The target is ferrous iron transport protein A.

Target sequence: MSKRIVPLNCLPIGKKGKVVKLISEGIIRRRMLDIGLIPDTVVEAVQKSPSGDPTAYYIRGAVMALRSEEAGKILVEMA

Starting nanobody, numbered sequentially along the chain: EVQLVESGGGLVQAGGSLRLSCAASGFISDNSVLTWYRQAPGKEREWVAAIASGDITIYADSVKGRFTISRDNSKNTVYLQMNSLKPEDTAVYYCNVFRRLRDGTWRDYWGQGTQVTVSS

Here is the predicted structure of the unmutated complex.
């Protein structure tokens, strides 16, 4: 089984990924950590908006919308 | 252990170009994430560009359209092509390799950096 590390915004709808690293810095990094995007957290891509951005993700028991630019700085390991 | 050596920095006039290289002494695979960061004196380190599995690239807004990250796995080398350089691009540029170890944990490896100075 090949494990791949991709930005969260590349995780297909219905697939899960485990957070491995946030590459953002400063305020944006702090915000992502505050909503629960901590290493080893499993995140699921749930649904794209009708316009294709933002995307809803299931994170630690909540559904959170993240824009592609924000999600693109969160690296996840796909199964 | 992975050791990283950046090269290609220097003094360049605004509007010019530089190509940074980061040579790794250890194995780099598609499961590694390769990132360029930069730090100007007295400022926080900021990320610049990353290349992940399948050669997926990510850029900071400040460099989009001007910088291109790439890699050559046969040479264990990651590159940063910097075009249309501006004085605000002046910084020490660092290469980072982030990869999974055999025990399942993740580790960052950092180079010592290469200085880029852009004069007006």
């Amino acid at each position: 089984m090949s494990k791949r590390i991709v930005p969260l915004n590349c995780l297909p709808i219905g697939k899960k990924g485990k957070v491995v690293k946030l590459i953002s810095e400063g305020i944006i990094r702090r915000r992502m950590l505050d909503i629960g995007l901590i290493p080893d957290t499993v995140v699921e891509a749930v649904q794209k908006s009708p316009s294709g951005d933002p995307t809803a993700y299931y994170i630690r028991g909540a559904v959170m919308a993240l824009r592609s630019e924000e999600a693109g700085k969160i690296l996840v390991e796909m199964a | 252990e992975v050791q990283l050596v950046e090269s290609g920095g220097g003094l360049v006039q605004a509007g010019g170009s530089l190509r940074l290289s980061c040579a790794a002494s250890g194995f780099i695979s598609d499961n590694s994430v390769l990132t360029w960061y930069r730090q100007a004196p007295g400022k926080e380190r900021e990320w610049v560009a990353a290349i992940a599995s399948g050669d997926i690239t990510i850029y900071a807004d400040s460099v989009k359209g001007r910088f291109t990250i790439s890699r050559d796995n046969s040479k264990n080398t990651v590159y940063l092509q910097m075009n249309s350089l501006k004085p605000e691009d002046t910084a020490v540029y660092y290469c980072n390799v982030f990869r999974r170890l055999r025990d399942g944990t993740w580790r960052d490896y950092w180079g010592q950096g290469t200085q880029v100075t852009v004069s007006s």

All structures and effects described here are computed predictions, and none has been confirmed by experiment.

## Mutant 1: A50V, S53G, F98D

In this model, A50V and S53G in CDR2, with F98D in CDR3, appear to improve binding. The starting nanobody has no reliable placement on the target, whereas this mutant settles into one. V50 lies against target I23, G53 grazes target I5, and D98 forms a salt bridge with target K21. The hydrophobic contact and the charge pair could both help to anchor it. This mutant becomes the reference for the next changes.

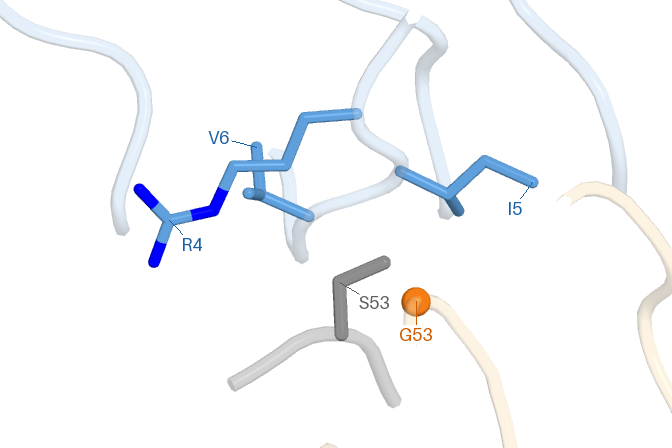
S53G beside target R4, I5 and V6, with the old side chain gray, the new one orange and target residues blue. Only one of the repeated predictions is pictured each time, with dashes for its possible hydrogen bonds; a bond that most other predictions lack is treated as absent in the text.

## Mutant 2: T35P, I58P

Carrying T35P in CDR1 and I58P in CDR2, the nanobody probably binds far more weakly than the reference. T35 had rested against target K21 and I58 had brushed target I23, G72 and L75, but the mutant cannot be placed reliably. Proline lacks a backbone NH and restricts the chain, so it may distort the strands that present these residues.

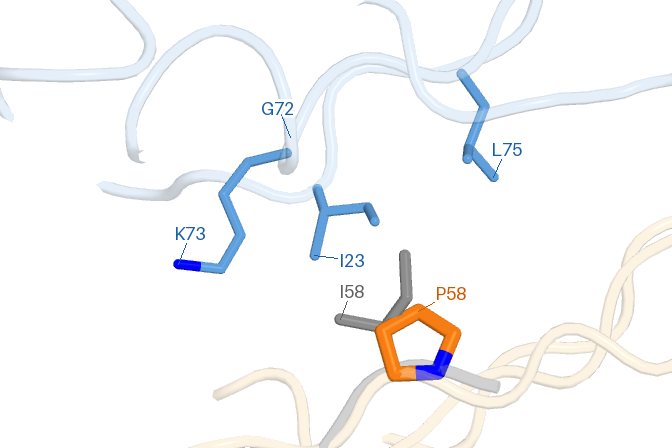
I58P laid onto the reference pose, near target I23, G72, K73 and L75.

## Mutant 3: N31Y, V33Y, R100P

The predicted affinity with N31Y and V33Y in CDR1 and R100P in CDR3 falls far below the reference's, and no dependable pose remains. In the reference, N31 skims target K3 and I5, and V33 sits against target I5 and L75. R100 pairs with target E77, despite lying near the positive K3 and K18. The tyrosines may crowd the interface, while proline removes the charge pair.

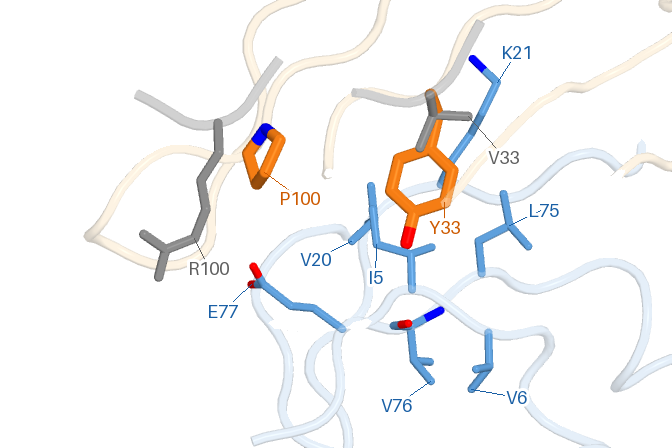
V33Y and R100P laid onto the reference pose, near target I5, L75 and E77.

## Mutant 4: A52V, G53S, D98W

Tighter binding is computed for A52V, G53S and D98W. V52 presses against target I5 and L75, which alanine only grazed. The restored S53 meets target R4 and I5 and hydrogen bonds to the I5 backbone, including through its own backbone. W98 trades the salt bridge for packing against target K21, which also loses its contacts with binder T35, Y37 and N96. Binder I58 now lies firmly against target P7 and I23.

Closer packing and backbone bonding seem to outweigh the polar contacts lost around the lysine. This mutant becomes the reference.

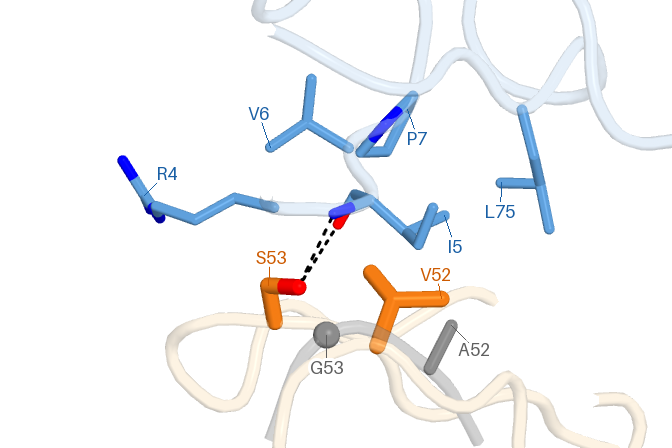
A52V and G53S beside target R4, I5, P7 and L75.

## Mutant 5: V52A, I58V

V52A and I58V appear to leave the nanobody much worse at binding, with no trustworthy pose. Both trim a hydrophobic side chain: V52 had covered target I5 and L75, and I58 target P7 and I23. Alanine at 52 was compatible with a pose in mutant 1, so the shorter residue at 58, or the combination, may be what matters.

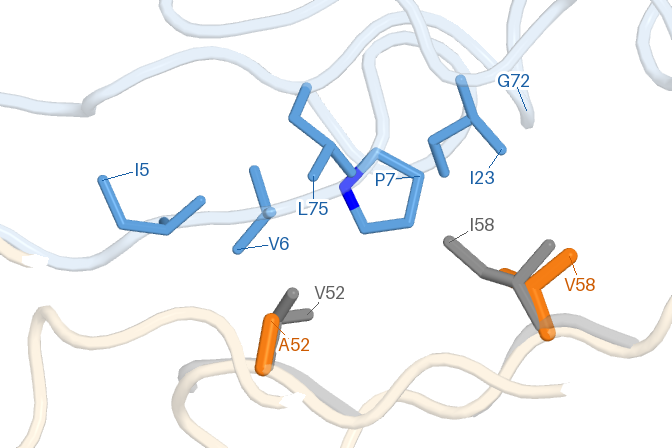
I58V and V52A laid onto the reference pose, near target I5, P7, I23 and L75.

## Mutant 6: N31G, S53E

With N31G and S53E, the nanobody probably binds about as well as the reference. Position 31 had only faint contacts to lose. E53 gives up serine's bonds to target I5 but bonds to the target R4 backbone. Binder V52 loses target L75, and I58 loses P7 and I23. Meanwhile, binder Y37 and N96 regain hydrogen bonds to target K21, and W98 bonds to the target V20 backbone. These gains and losses may cancel, and the reference stays.

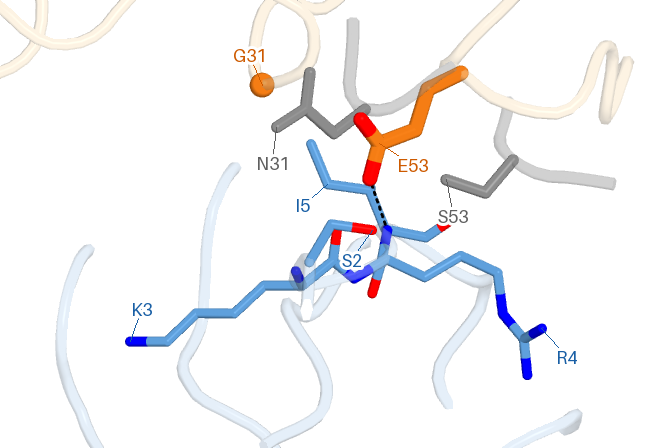
S53E and N31G beside target S2, K3, R4 and I5.

## Mutant 7: V50A, D55G, W106Y

The modelled affinity with V50A and D55G in CDR2 and W106Y in CDR3 trails the reference's by a wide margin, and the placement becomes uncertain. V50 had touched target I23, and W106 had covered target I5 and V20, while D55 had no consistent partner. Reducing the hydrophobic cover at two sites is a plausible cause, though glycine could also loosen CDR2.

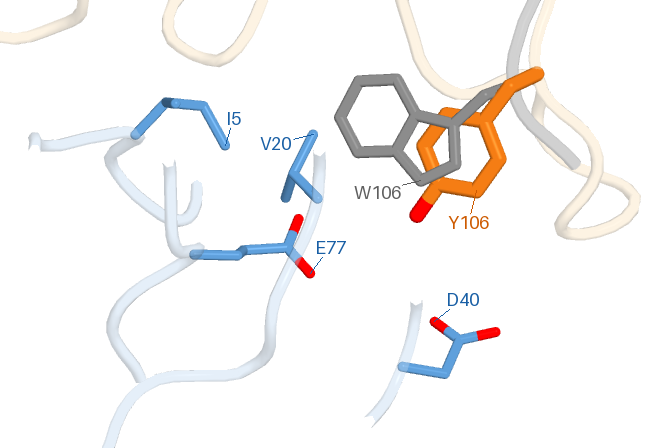
W106Y laid onto the reference pose, near target I5, V20, D40 and E77.

## Mutant 8: I56V, N96K

Weaker binding is computed for I56V in CDR2 with N96K in CDR3. I56 spans target V6, P7 and C10, but the shorter valine reaches only P7. N96 had lightly touched target K21, and lysine now puts a like charge beside it. Binder V50 also loses target I23. A new salt bridge from binder D30 to target R4 apparently cannot make up for thinner packing and likely repulsion.

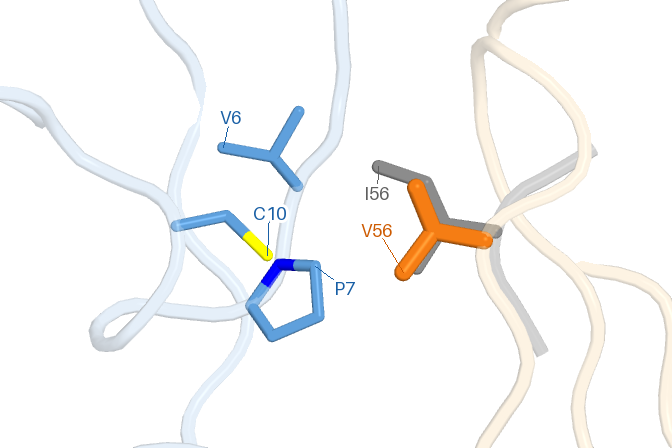
I56V beside target V6, P7 and C10.

## Mutant 9: V33A, S53L, I58R

In the model, V33A, S53L and I58R appear to weaken binding severely, leaving no credible pose. Alanine shortens the side chain that met target L75. Leucine removes the serine hydroxyl beside target R4 and I5, and arginine brings a charge to the nonpolar P7 and I23. Any of these mismatches could contribute.

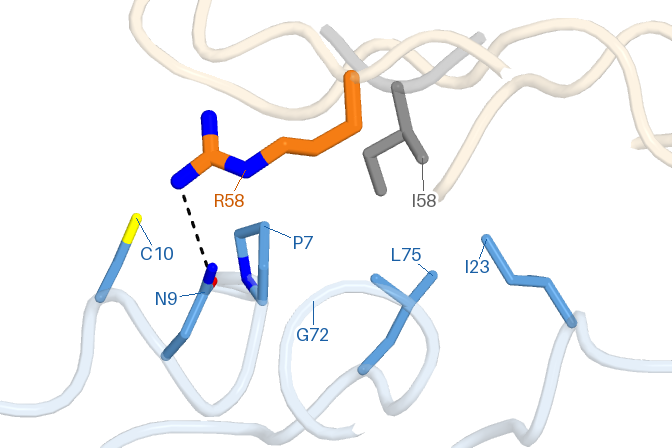
I58R near target P7, N9, C10 and I23.

## Mutant 10: L101G, W106F

Carrying L101G and W106F in CDR3, the nanobody is probably a stronger binder than the reference. Position 101 has no lasting target contact before or after, and F106 covers target I5 and V20 as tryptophan did. The gains appear in CDR1, where N31 settles against target S2 and V33 against target I5. The smaller ring or a more flexible loop may let the nanobody sit closer, but the contacts do not tell which. This mutant becomes the reference.

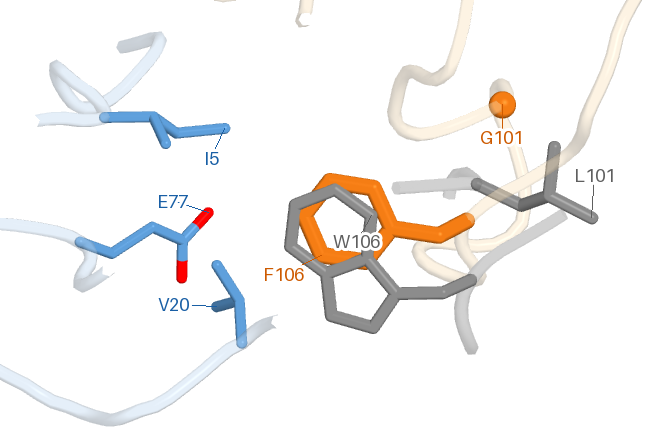
W106F and L101G, with target I5, V20 and E77.

## Mutant 11: N31D, I58T, R100M

The predicted affinity with N31D, I58T and R100M is far below the reference's, and the model finds no convincing pose. N31 had hydrogen bonded to target S2, and aspartate lacks its donor group. Threonine offers target P7 and I23 less hydrophobic surface, and methionine cannot keep the salt bridge to target E77. The combined losses may be too much for the interface.

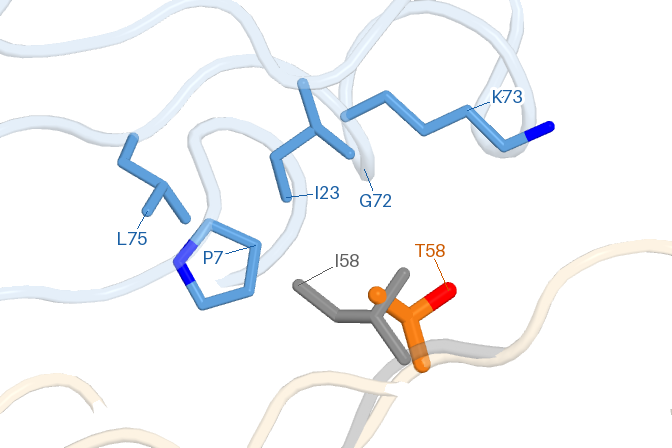
I58T laid onto the reference pose, near target P7, I23 and L75.

## Mutant 12: V50G, R100G, F106Y

Much weaker binding is computed for V50G, R100G and F106Y. The glycines give up a light touch on target I23 and the salt bridge to target E77. Y106 still covers target I5 and V20 and adds a hydrogen bond to E77, while binder D108 gains a salt bridge with target K21. These new polar contacts seem not to replace what the deleted side chains provided.

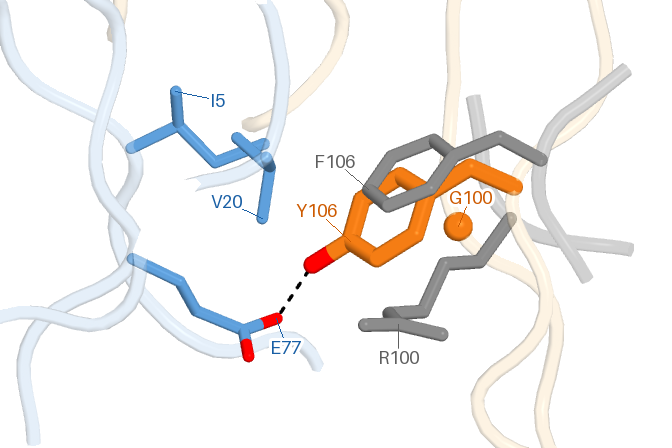
F106Y and R100G beside target I5, V20 and E77.

## Mutant 13: N31G, I58R, F106L

N31G, I58R and F106L appear to leave the modelled nanobody far worse at binding. G31 loses the hydrogen bond to target S2. R58 keeps target P7 and bonds to N9 but lets go of I23, and L106 keeps target V20 but loses I5. Binder Y37 and N96 bond to target K21, and R100 pairs with target D40. Again, added polar contacts apparently fail to compensate, here for lost hydrophobic packing.

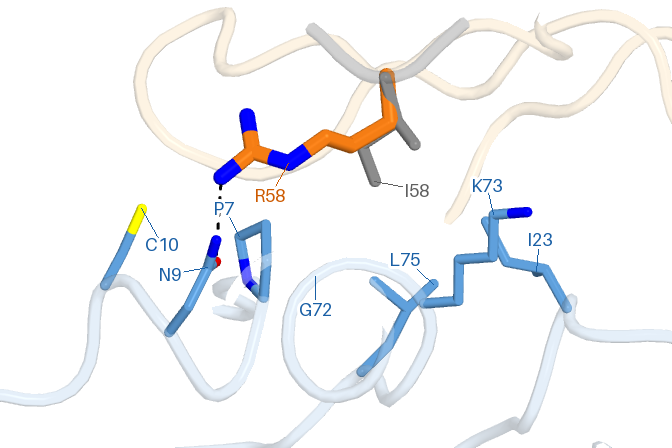
I58R beside target P7, N9, I23 and L75.

## Mutant 14: R100K, F106V

With R100K and F106V, the nanobody probably binds much more weakly than the reference. Lysine keeps the positive charge but not the salt bridge to target E77, and valine no longer holds target I5 or V20. The pose shifts, and binder N31 loses target S2. Arginine's reach and the ring's breadth may both matter, though their effects cannot be separated here.

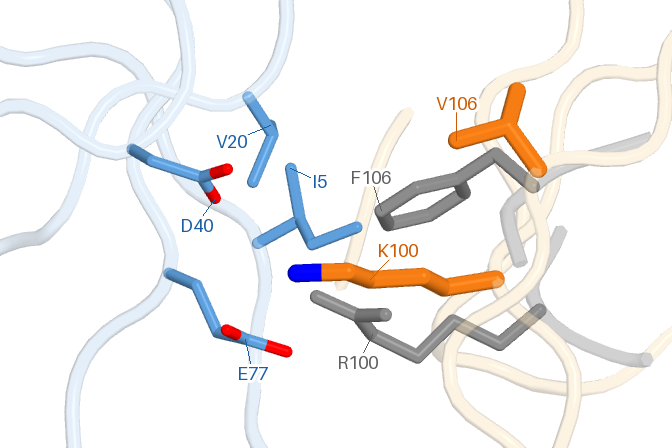
R100K and F106V, with target I5, V20, D40 and E77.

## Mutant 15: S53Q, I56L, I58V

The computed affinity with S53Q, I56L and I58V lags far behind the reference's. The pose moves, and Q53 keeps none of serine's contacts with target R4 and I5. L56 leaves target V6, P7 and C10 for I23, while V58 leaves P7 and I23 and merely grazes I5 and L75. Binder N31 loses target S2. CDR2 seems to depend on side-chain shape as well as hydrophobicity.

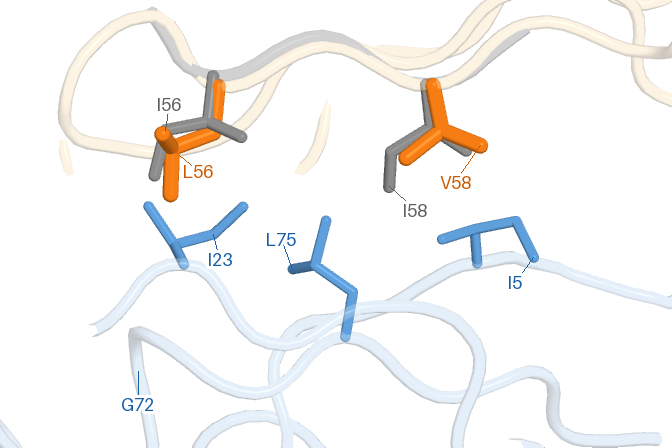
I58V and I56L, with the reference laid onto the new pose, near target I5, I23, G72 and L75.

## Mutant 16: N31S, S53I

A steep loss of binding is computed for N31S with S53I, and the pose is no longer well defined. The shorter serine may not reach target S2 as N31 did. Isoleucine puts a branched, nonpolar group where S53 bonded to the target I5 backbone. Since mutant 6 tolerated glycine at 31, position 53 is the likelier cause, though that comparison used an earlier reference.

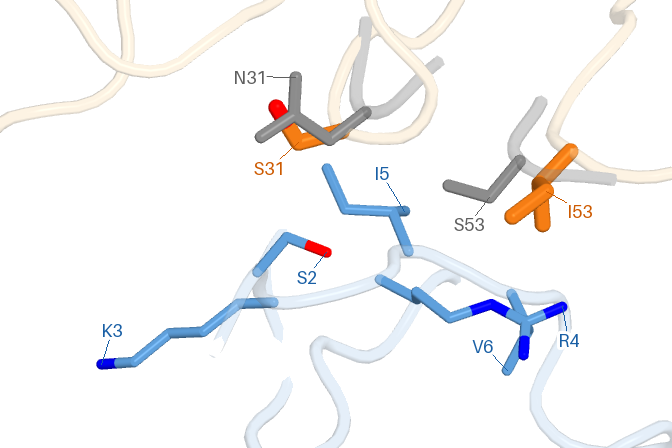
S53I and N31S laid onto the reference pose, near target S2, R4 and I5.

## The resulting design

Mutant 10 is the best design overall. It differs from the start by A50V, A52V, F98W, L101G and W106F, and it is predicted to bind far better, with a confidently modelled interface.

Final sequence: EVQLVESGGGLVQAGGSLRLSCAASGFISDNSVLTWYRQAPGKEREWVAVIVSGDITIYADSVKGRFTISRDNSKNTVYLQMNSLKPEDTAVYYCNVWRRGRDGTFRDYWGQGTQVTVSS

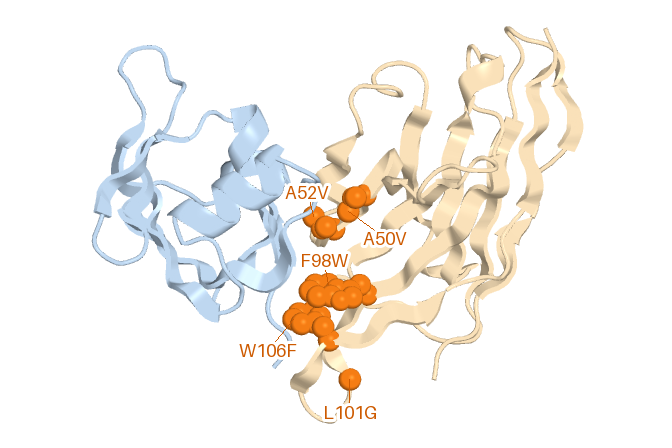
The final complex, with the target pale blue, the binder pale orange and side chains that differ from the start as orange spheres.

## What the target favors

The predictions favor close hydrophobic cover of the target's I5, V6, P7, V20, I23 and L75. Branched side chains supply much of it: binder V33 on I5 and L75, V52 on L75, I56 on V6, P7 and C10, and I58 on P7 and I23. Aromatic rings supply more, with binder F106 on I5 and V20, W98 on V20 and K21, and framework W47 on I23, E25 and K73.

Polar contacts border this surface. The model favors binder S53 against the target I5 backbone, N31 bonding to target S2, and R100 pairing with target E77. Glutamate at 53 and glycine at 31 are tolerated together in one mutant.

The predictions argue against shrinking the hydrophobic residues, including V50, or exchanging their packing for extra polar contacts. They also disfavor prolines at the interface, bulky nonpolar residues at 53 and a positive charge at 96 beside target K21. Every mutant that replaces I58 or R100 is predicted to bind far worse. Because changes always come in groups, these preferences are inferences, with the most support where the same pattern recurs.